# Substitutions in a minibinder against Stage V sporulation protein S

The target was Stage V sporulation protein S from Bacillus subtilis.

Target sequence: MEILKVSAKSSPNSVAGALAGVLRERGAAEIQAIGAGALNQAVKAVAIARGFVAPSGVDLICIPAFTDIQIDGEERTAIKLIVEPR

Starting binder sequence: MSEEELEEDMEDLEELFEELAEGASPRLRRRIERELEAMRQEPPSEETLIEFNLKLIAFMNEMSAEQ

Backbone model:
Amino acid sequence: MEILKVSAKSSPNSVAGALAGVLRERGAAEIQAIGAGALNQAVKAVAIARGFVAPSGVDLICIPAFTDIQIDGEERTAIKLIVEPR
Amino acid sequence: MSEEELEEDMEDLEELFEELAEGASPRLRRRIERELEAMRQEPPSEETLIEFNLKLIAFMNEMSAEQ
């Protein structure tokens, strides 16, 4: 599963386009967001992507989970979003 | 996050809640609107942003299940 890393500075429209592309090619995608701002951008991107794929009859589900990742030798908590078509 | 960034993100999230409510069934709309009102009573914070983004995700999933 391909991982899309999102930051608070990410463009939701750009992430939504990448997300739709990964879904077409791989059937599922994972988004990683560290912190509230990144999560906000990630969720906006999912909402936009829902609009991109709805005309094709595709509905998306999004499963959030907390995960630990390593940044500069420190363990940090991130939120990952697994996005799949229904 | 700066206070300005938090306020902007909260406003964006409110807008997403409103858009989702417009597309929802009457029963789901009432639930979405209740959470939106609860969010408006919270001070802008990273914790509030995380909490309500997770709730928005759950509502999006519920709307998909209604298809």
């Amino acid at each position: 599963m391909e991982i899309l890393k999102v930051s608070a500075k990410s463009s939701p429209n750009s992430v939504a386009g990448a997300l739709a592309g990964v879904l077409r090619e791989r059937g599922a995608a994972e988004i990683q967001a560290i912190g509230a701002g990144a999560l906000n951008q990630a969720v906006k991107a999912v909402a936009i992507a829902r609009g991109f794929v709805a005309p094709s009859g595709v509905d998306l589900i999004c499963i959030p989970a907390f995960t630990d990742i390593q940044i500069d030798g420190e363990e940090r908590t991130a939120i990952k979003l697994i996005v799949e078509p229904r | 996050m700066s206070e300005e960034e938090l306020e902007e993100d909260m406003e964006d999230l409110e807008e997403l809640f409103e858009e989702l409510a417009e597309g929802a069934s009457p029963r789901l709309r009432r639930r979405i609107e209740r959470e939106l009102e609860a969010m408006r009573q919270e001070p802008p914070s990273e914790e509030t942003l995380i909490e309500f983004n997770l709730k928005l995700i759950a509502f999006m999933n519920e709307m998909s299940a209604e298809q």

Binding was never measured, and all structures and outcomes described here were computed predictions.

(1) With Ser45 to Thr in the binder, predicted affinity held about steady. Neither side chain at this loop position made steady contact with the target, which probably explained the tolerance for an added methyl group. The starting sequence remained the template, the best design so far and the basis of the next mutant.

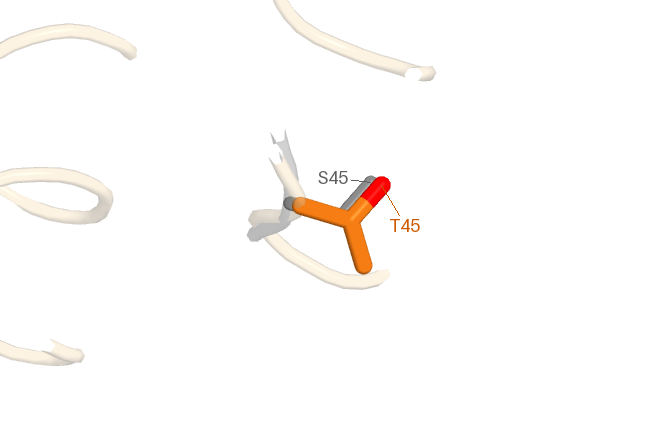
Ser45 to Thr, with the old side chain gray and the new one orange; target residues, otherwise blue, were too distant to draw. These views use one predicted model apiece and draw its polar contacts as dashes; a bond that most other predictions lack is treated as absent in the text.

(2) Within the binder, the Gln41 to Arg substitution did not appreciably alter predicted affinity. Position 41 lay in helix 2, where the longer, positively charged arginine, like the glutamine, found no lasting partner on the target. The template was kept.

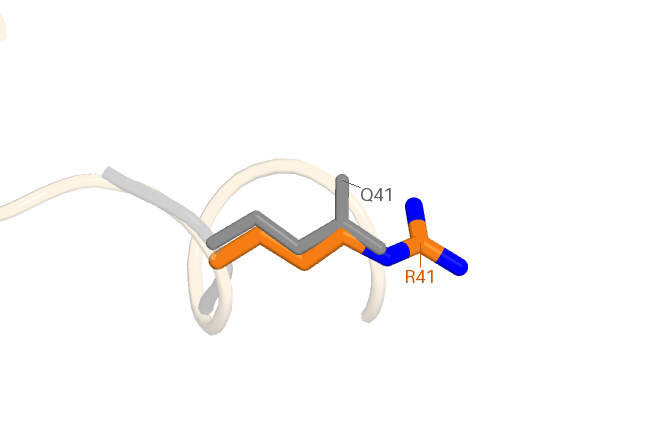
Gln41 to Arg, with no target residue near enough to draw.

(3) Per the model, Asp9 to Tyr, Leu49 to Ala, Leu54 to Ser and Ile57 to Leu together probably lowered affinity greatly. In the template, Asp9 of helix 1 lay against target Asn40. Along helix 3, Leu49 met target Ala36, Leu54 covered target Pro64 and Phe66, and Ile57 contacted target Val43, Cys62, Pro64 and Leu81. The mutant could not be placed reliably on the target. Shortening two leucines may have stripped away hydrophobic packing, although no substitution was tested alone. None was retained.

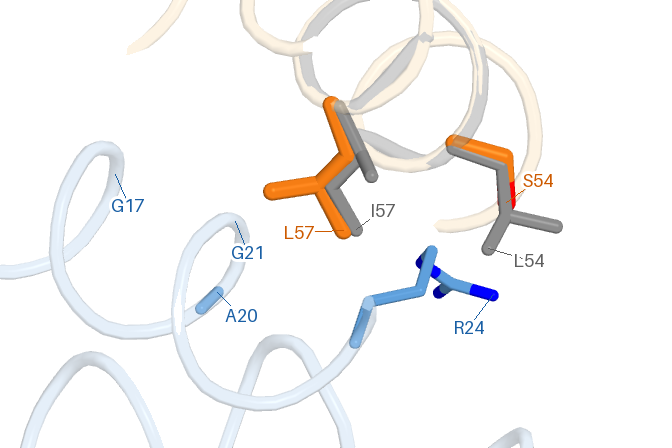
Ile57 to Leu and Leu54 to Ser, with the old binder laid onto the new pose, beside target Gly17, Ala20, Gly21 and Arg24.

(4) Met1 to Ser, Leu54 to Val, Asn61 to Leu and Ala65 to Asp in the binder were expected to lower affinity sharply. Binder Met1 had rested on target Ala36 and Gly37, and Ala65 had only grazed target Arg86. Binder Asn61 had contacted target Ile61 and hydrogen-bonded to the backbone of target Cys62. A leucine side chain cannot form that bond, and valine at 54 has less reach toward target Pro64 and Phe66. Either might have contributed, but the mutant's binding mode was uncertain. The template stood.

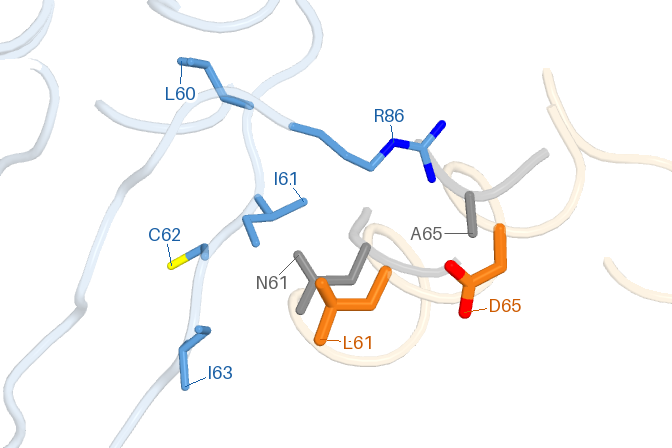
Asn61 to Leu and Ala65 to Asp, with target Leu60, Ile61, Cys62, Ile63 and Arg86.

(5) The sequence containing Leu36 to Ala and Met39 to Leu was predicted to bind slightly more tightly. Neither helix 2 position engaged the target steadily before or after, but binder Leu16 gained a contact with target Ala47. The benefit was therefore probably indirect, perhaps a small adjustment in how the binder's helices fitted together. This mutant became the template.

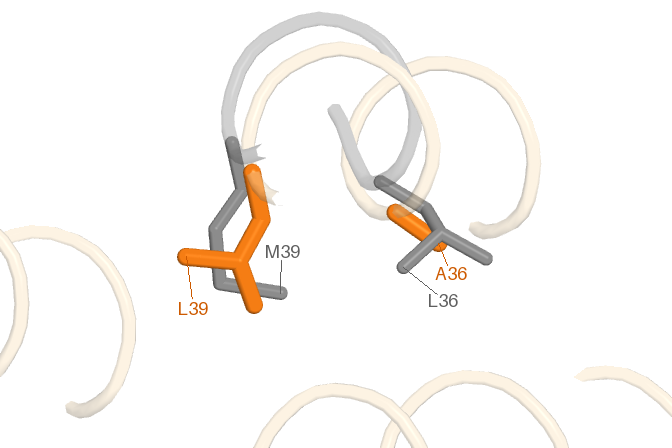
Leu36 to Ala and Met39 to Leu, with no target residue in drawing range.

(6) Leu16 to Gln and Ile57 to Leu were evaluated together, and the resulting binder was modelled as about as tight as the template. Gln16 kept the contact with target Lys44 but not with Ala47. Leu57 still met target Val43, Cys62 and Leu81, exchanging Pro64 for Val46. Among other shifts, binder Asp9 gained a hydrogen bond to target Asn40, while binder Leu56 lost target Val43. Gains and losses may have balanced, and the pair was not adopted.

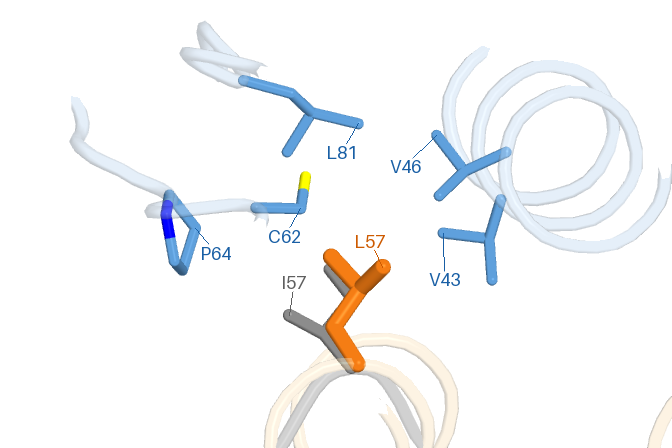
Ile57 to Leu, with target Val43, Val46, Cys62, Pro64 and Leu81.

(7) When the binder carried Glu5 to Phe, Asn53 to Tyr, Ser64 to Phe and Gln67 to Arg, its predicted affinity fell steeply. In the template, Asn53 lay against target Leu39 and Val43 and hydrogen-bonded to target Asn40, while Ser64 bonded to the backbone of target Leu60. Binder Glu5 brushed target Lys9, and Gln67 rested on target Asp59. No dependable complex emerged for the mutant. Aromatic rings at 53 and 64 plausibly crowded sites suited to small hydrogen-bonding groups. The template was unchanged.

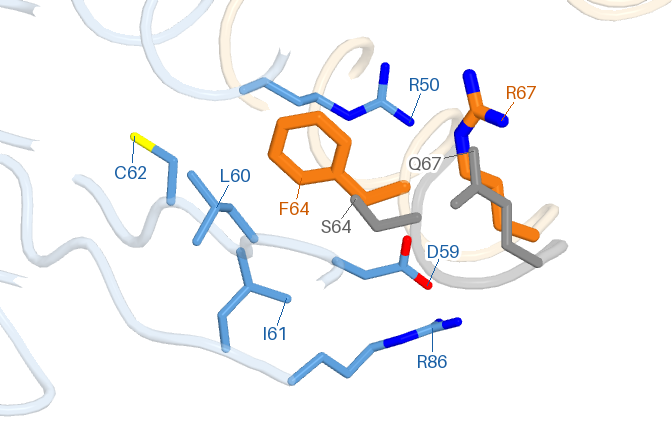
Ser64 to Phe and Gln67 to Arg, with target Arg50, Asp59, Leu60, Ile61, Cys62 and Arg86.

(8) Within the binder, the Leu56 to Tyr substitution slightly increased predicted affinity. Leucine at this helix 3 position had touched only target Val43, whereas tyrosine also reached Ala47, one turn further along the target helix. Binder Leu16 and Met60 lost their contacts with that alanine, and Ile57 lost target Pro64. The broad ring seemed to cover this nonpolar patch better, with the displaced contacts perhaps limiting the gain. Tyr56 was carried forward.

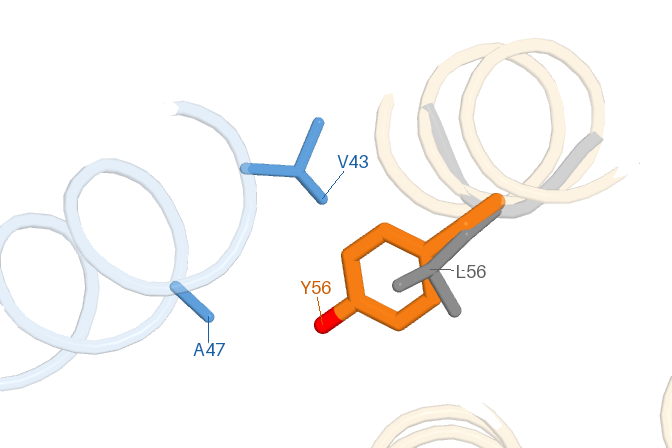
Leu56 to Tyr, with target Val43 and Ala47.

(9) Per the model, Asp9 to Ala, Glu35 to Asn, Ile57 to Leu and Met63 to Tyr together probably boosted affinity. Ala9 gave up the hydrogen bond and most of the contact with target Asn40, suggesting that the bond was dispensable. Position 35 stayed off the interface, position 63 still only skimmed target Arg50, and Leu57 kept target Val43, Cys62 and Leu81. New nonpolar contacts arose elsewhere, as binder Leu16, Leu54 and Met60 met target Ala47, Leu39 and Leu60, respectively. This closer fit may have explained the gain, which could not be assigned to any one substitution. All four entered the template.

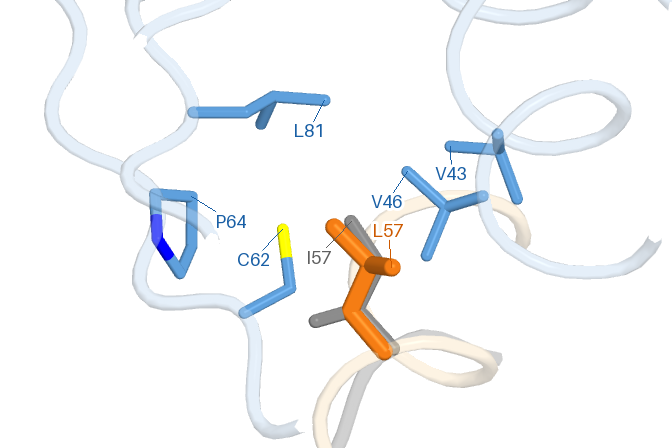
Ile57 to Leu, among target Val43, Val46, Cys62, Pro64 and Leu81.

(10) Glu3 to Pro, Met10 to Phe, Phe17 to Ser and Leu57 to Ile in the binder were expected to lower affinity. The three helix 1 positions had no steady target contact in either form, and Ile57 retained the partners of leucine. Binder Met60, however, lost target Leu60, Ile61 and Cys62. Altered packing within the binder, or the branching of isoleucine near the backbone, may have drawn Met60 away from this target strand. The mutant was set aside.

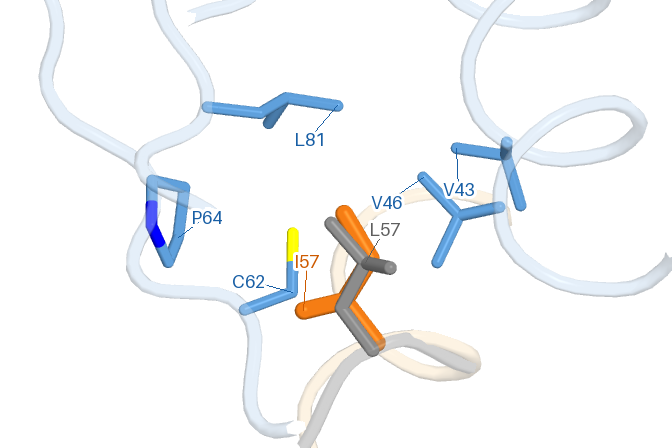
Leu57 to Ile, with target Val43, Val46, Cys62, Pro64 and Leu81.

(11) The sequence containing Asp12 to Gln and Gln67 to Tyr was predicted to bind far more loosely. Asp12 in helix 1 had lain against target Lys44 and formed a salt bridge with it, whereas neutral Gln12 offered only a hydrogen bond. Tyr67 preserved the terminal contact with target Asp59, and binder Met60 lost target Leu60. Removal of the charge pair was the likeliest cause, although an effect of Tyr67 could not be excluded. Neither substitution was kept.

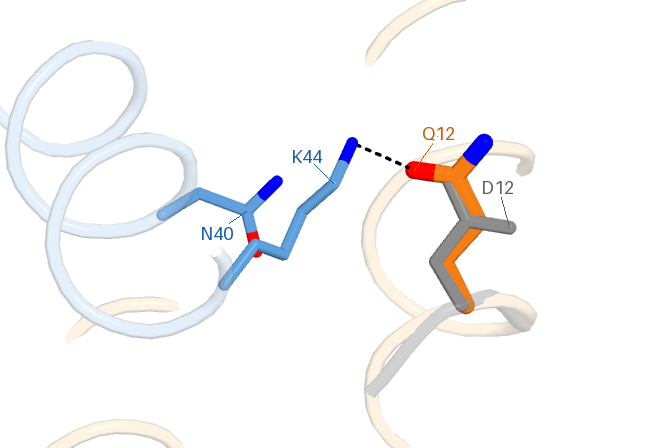
Asp12 to Gln, with target Asn40 and Lys44.

(12) Leu16 to Asp, Leu20 to Trp, Asn61 to Thr and Tyr63 to Asp were evaluated together, giving a much looser predicted binder than the template. Asp16 lost target Ala47 and scarcely reached target Lys44, despite their opposite charges. Thr61 kept the bond to the backbone of target Cys62 but no longer lay against target Ile61. Positions 20 and 63 remained at the fringe of target Arg50. Binder Leu54 also lost target Pro64, and Tyr56 lost target Ala47, so reduced nonpolar packing probably contributed. The template was retained.

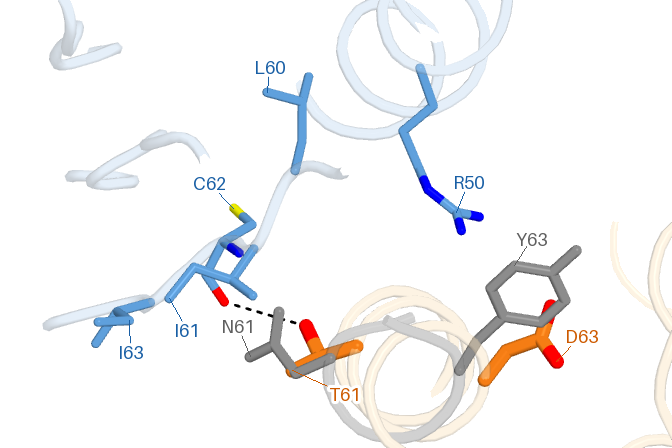
Asn61 to Thr and Tyr63 to Asp, with target Arg50, Leu60, Ile61, Cys62 and Ile63.

(13) With Leu49 to His, Leu54 to Phe, Asn61 to Phe and Ser64 to Lys in the binder, predicted affinity fell markedly. Template Leu49 had contacted target Ala36 and Asn40, and Leu54 had covered target Leu39, Pro64 and Phe66. Binder Asn61 and Ser64 had hydrogen-bonded to the backbone of the target strand. The mutant's position on the target was unresolved, but bulkier side chains along helix 3 could have disrupted both the packing and those bonds. It was not carried forward.

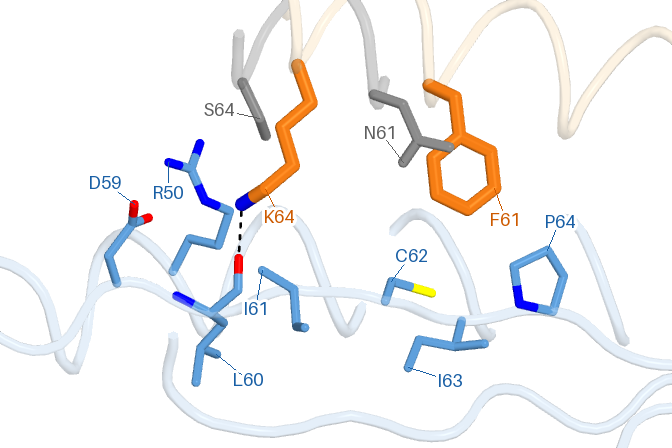
Ser64 to Lys and Asn61 to Phe, with the old binder laid onto the new pose, beside target Arg50 and Asp59 through Pro64.

(14) Within the binder, Glu46 to Leu and Ala65 to His left predicted affinity essentially unaltered. Leu46 lay on target Ala36 as glutamate had, and His65 made fuller contact with target Arg86 than alanine. Meanwhile binder Met1, Leu54 and Met60 lost target Ala36, Phe66 and Leu60, respectively, perhaps cancelling any benefit. The template stayed as it was.

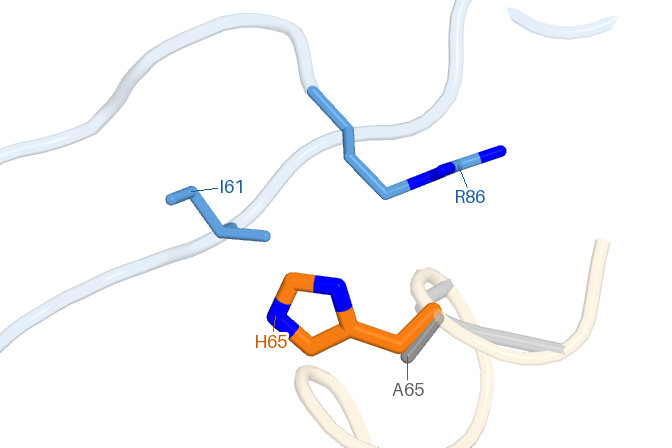
Ala65 to His, with target Ile61 and Arg86.

The best design overall was mutant 9, which was predicted to bind far better than the starting sequence and had a confidently modelled interface. It carried Asp9 to Ala, Glu35 to Asn, Leu36 to Ala, Met39 to Leu, Leu56 to Tyr, Ile57 to Leu and Met63 to Tyr.

Final binder sequence: MSEEELEEAMEDLEELFEELAEGASPRLRRRIERNAEALRQEPPSEETLIEFNLKYLAFMNEYSAEQ

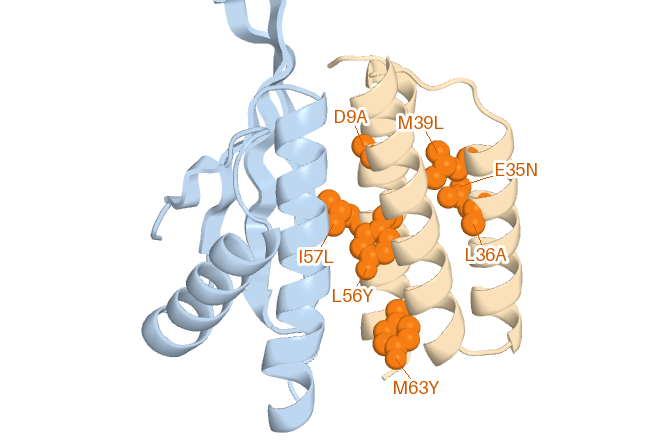
The final complex, with the target pale blue, the binder pale orange and side chains that differ from the start as orange spheres.

The predictions favored a binder whose helix 3 laid a hydrophobic face across the target's helix and adjacent strands. That face comprised aliphatic residues at 49, 50, 54 and 57, a tyrosine at 56 spanning target Val43 and Ala47, and a flexible methionine at 60 reaching target Leu60 through Cys62. Compact polar side chains at binder 53, 61 and 64 supplied hydrogen bonds to target Asn40 and the strand backbone. On helix 1, the favored arrangement was an acidic residue at 12 paired with target Lys44, with leucine nearby at 16.

The predictions disfavored combinations that neutralized binder position 12, put a charge at 16, shortened the leucines at 49 or 54, or placed bulky residues at 53, 61 or 64, although none of these changes was tested alone.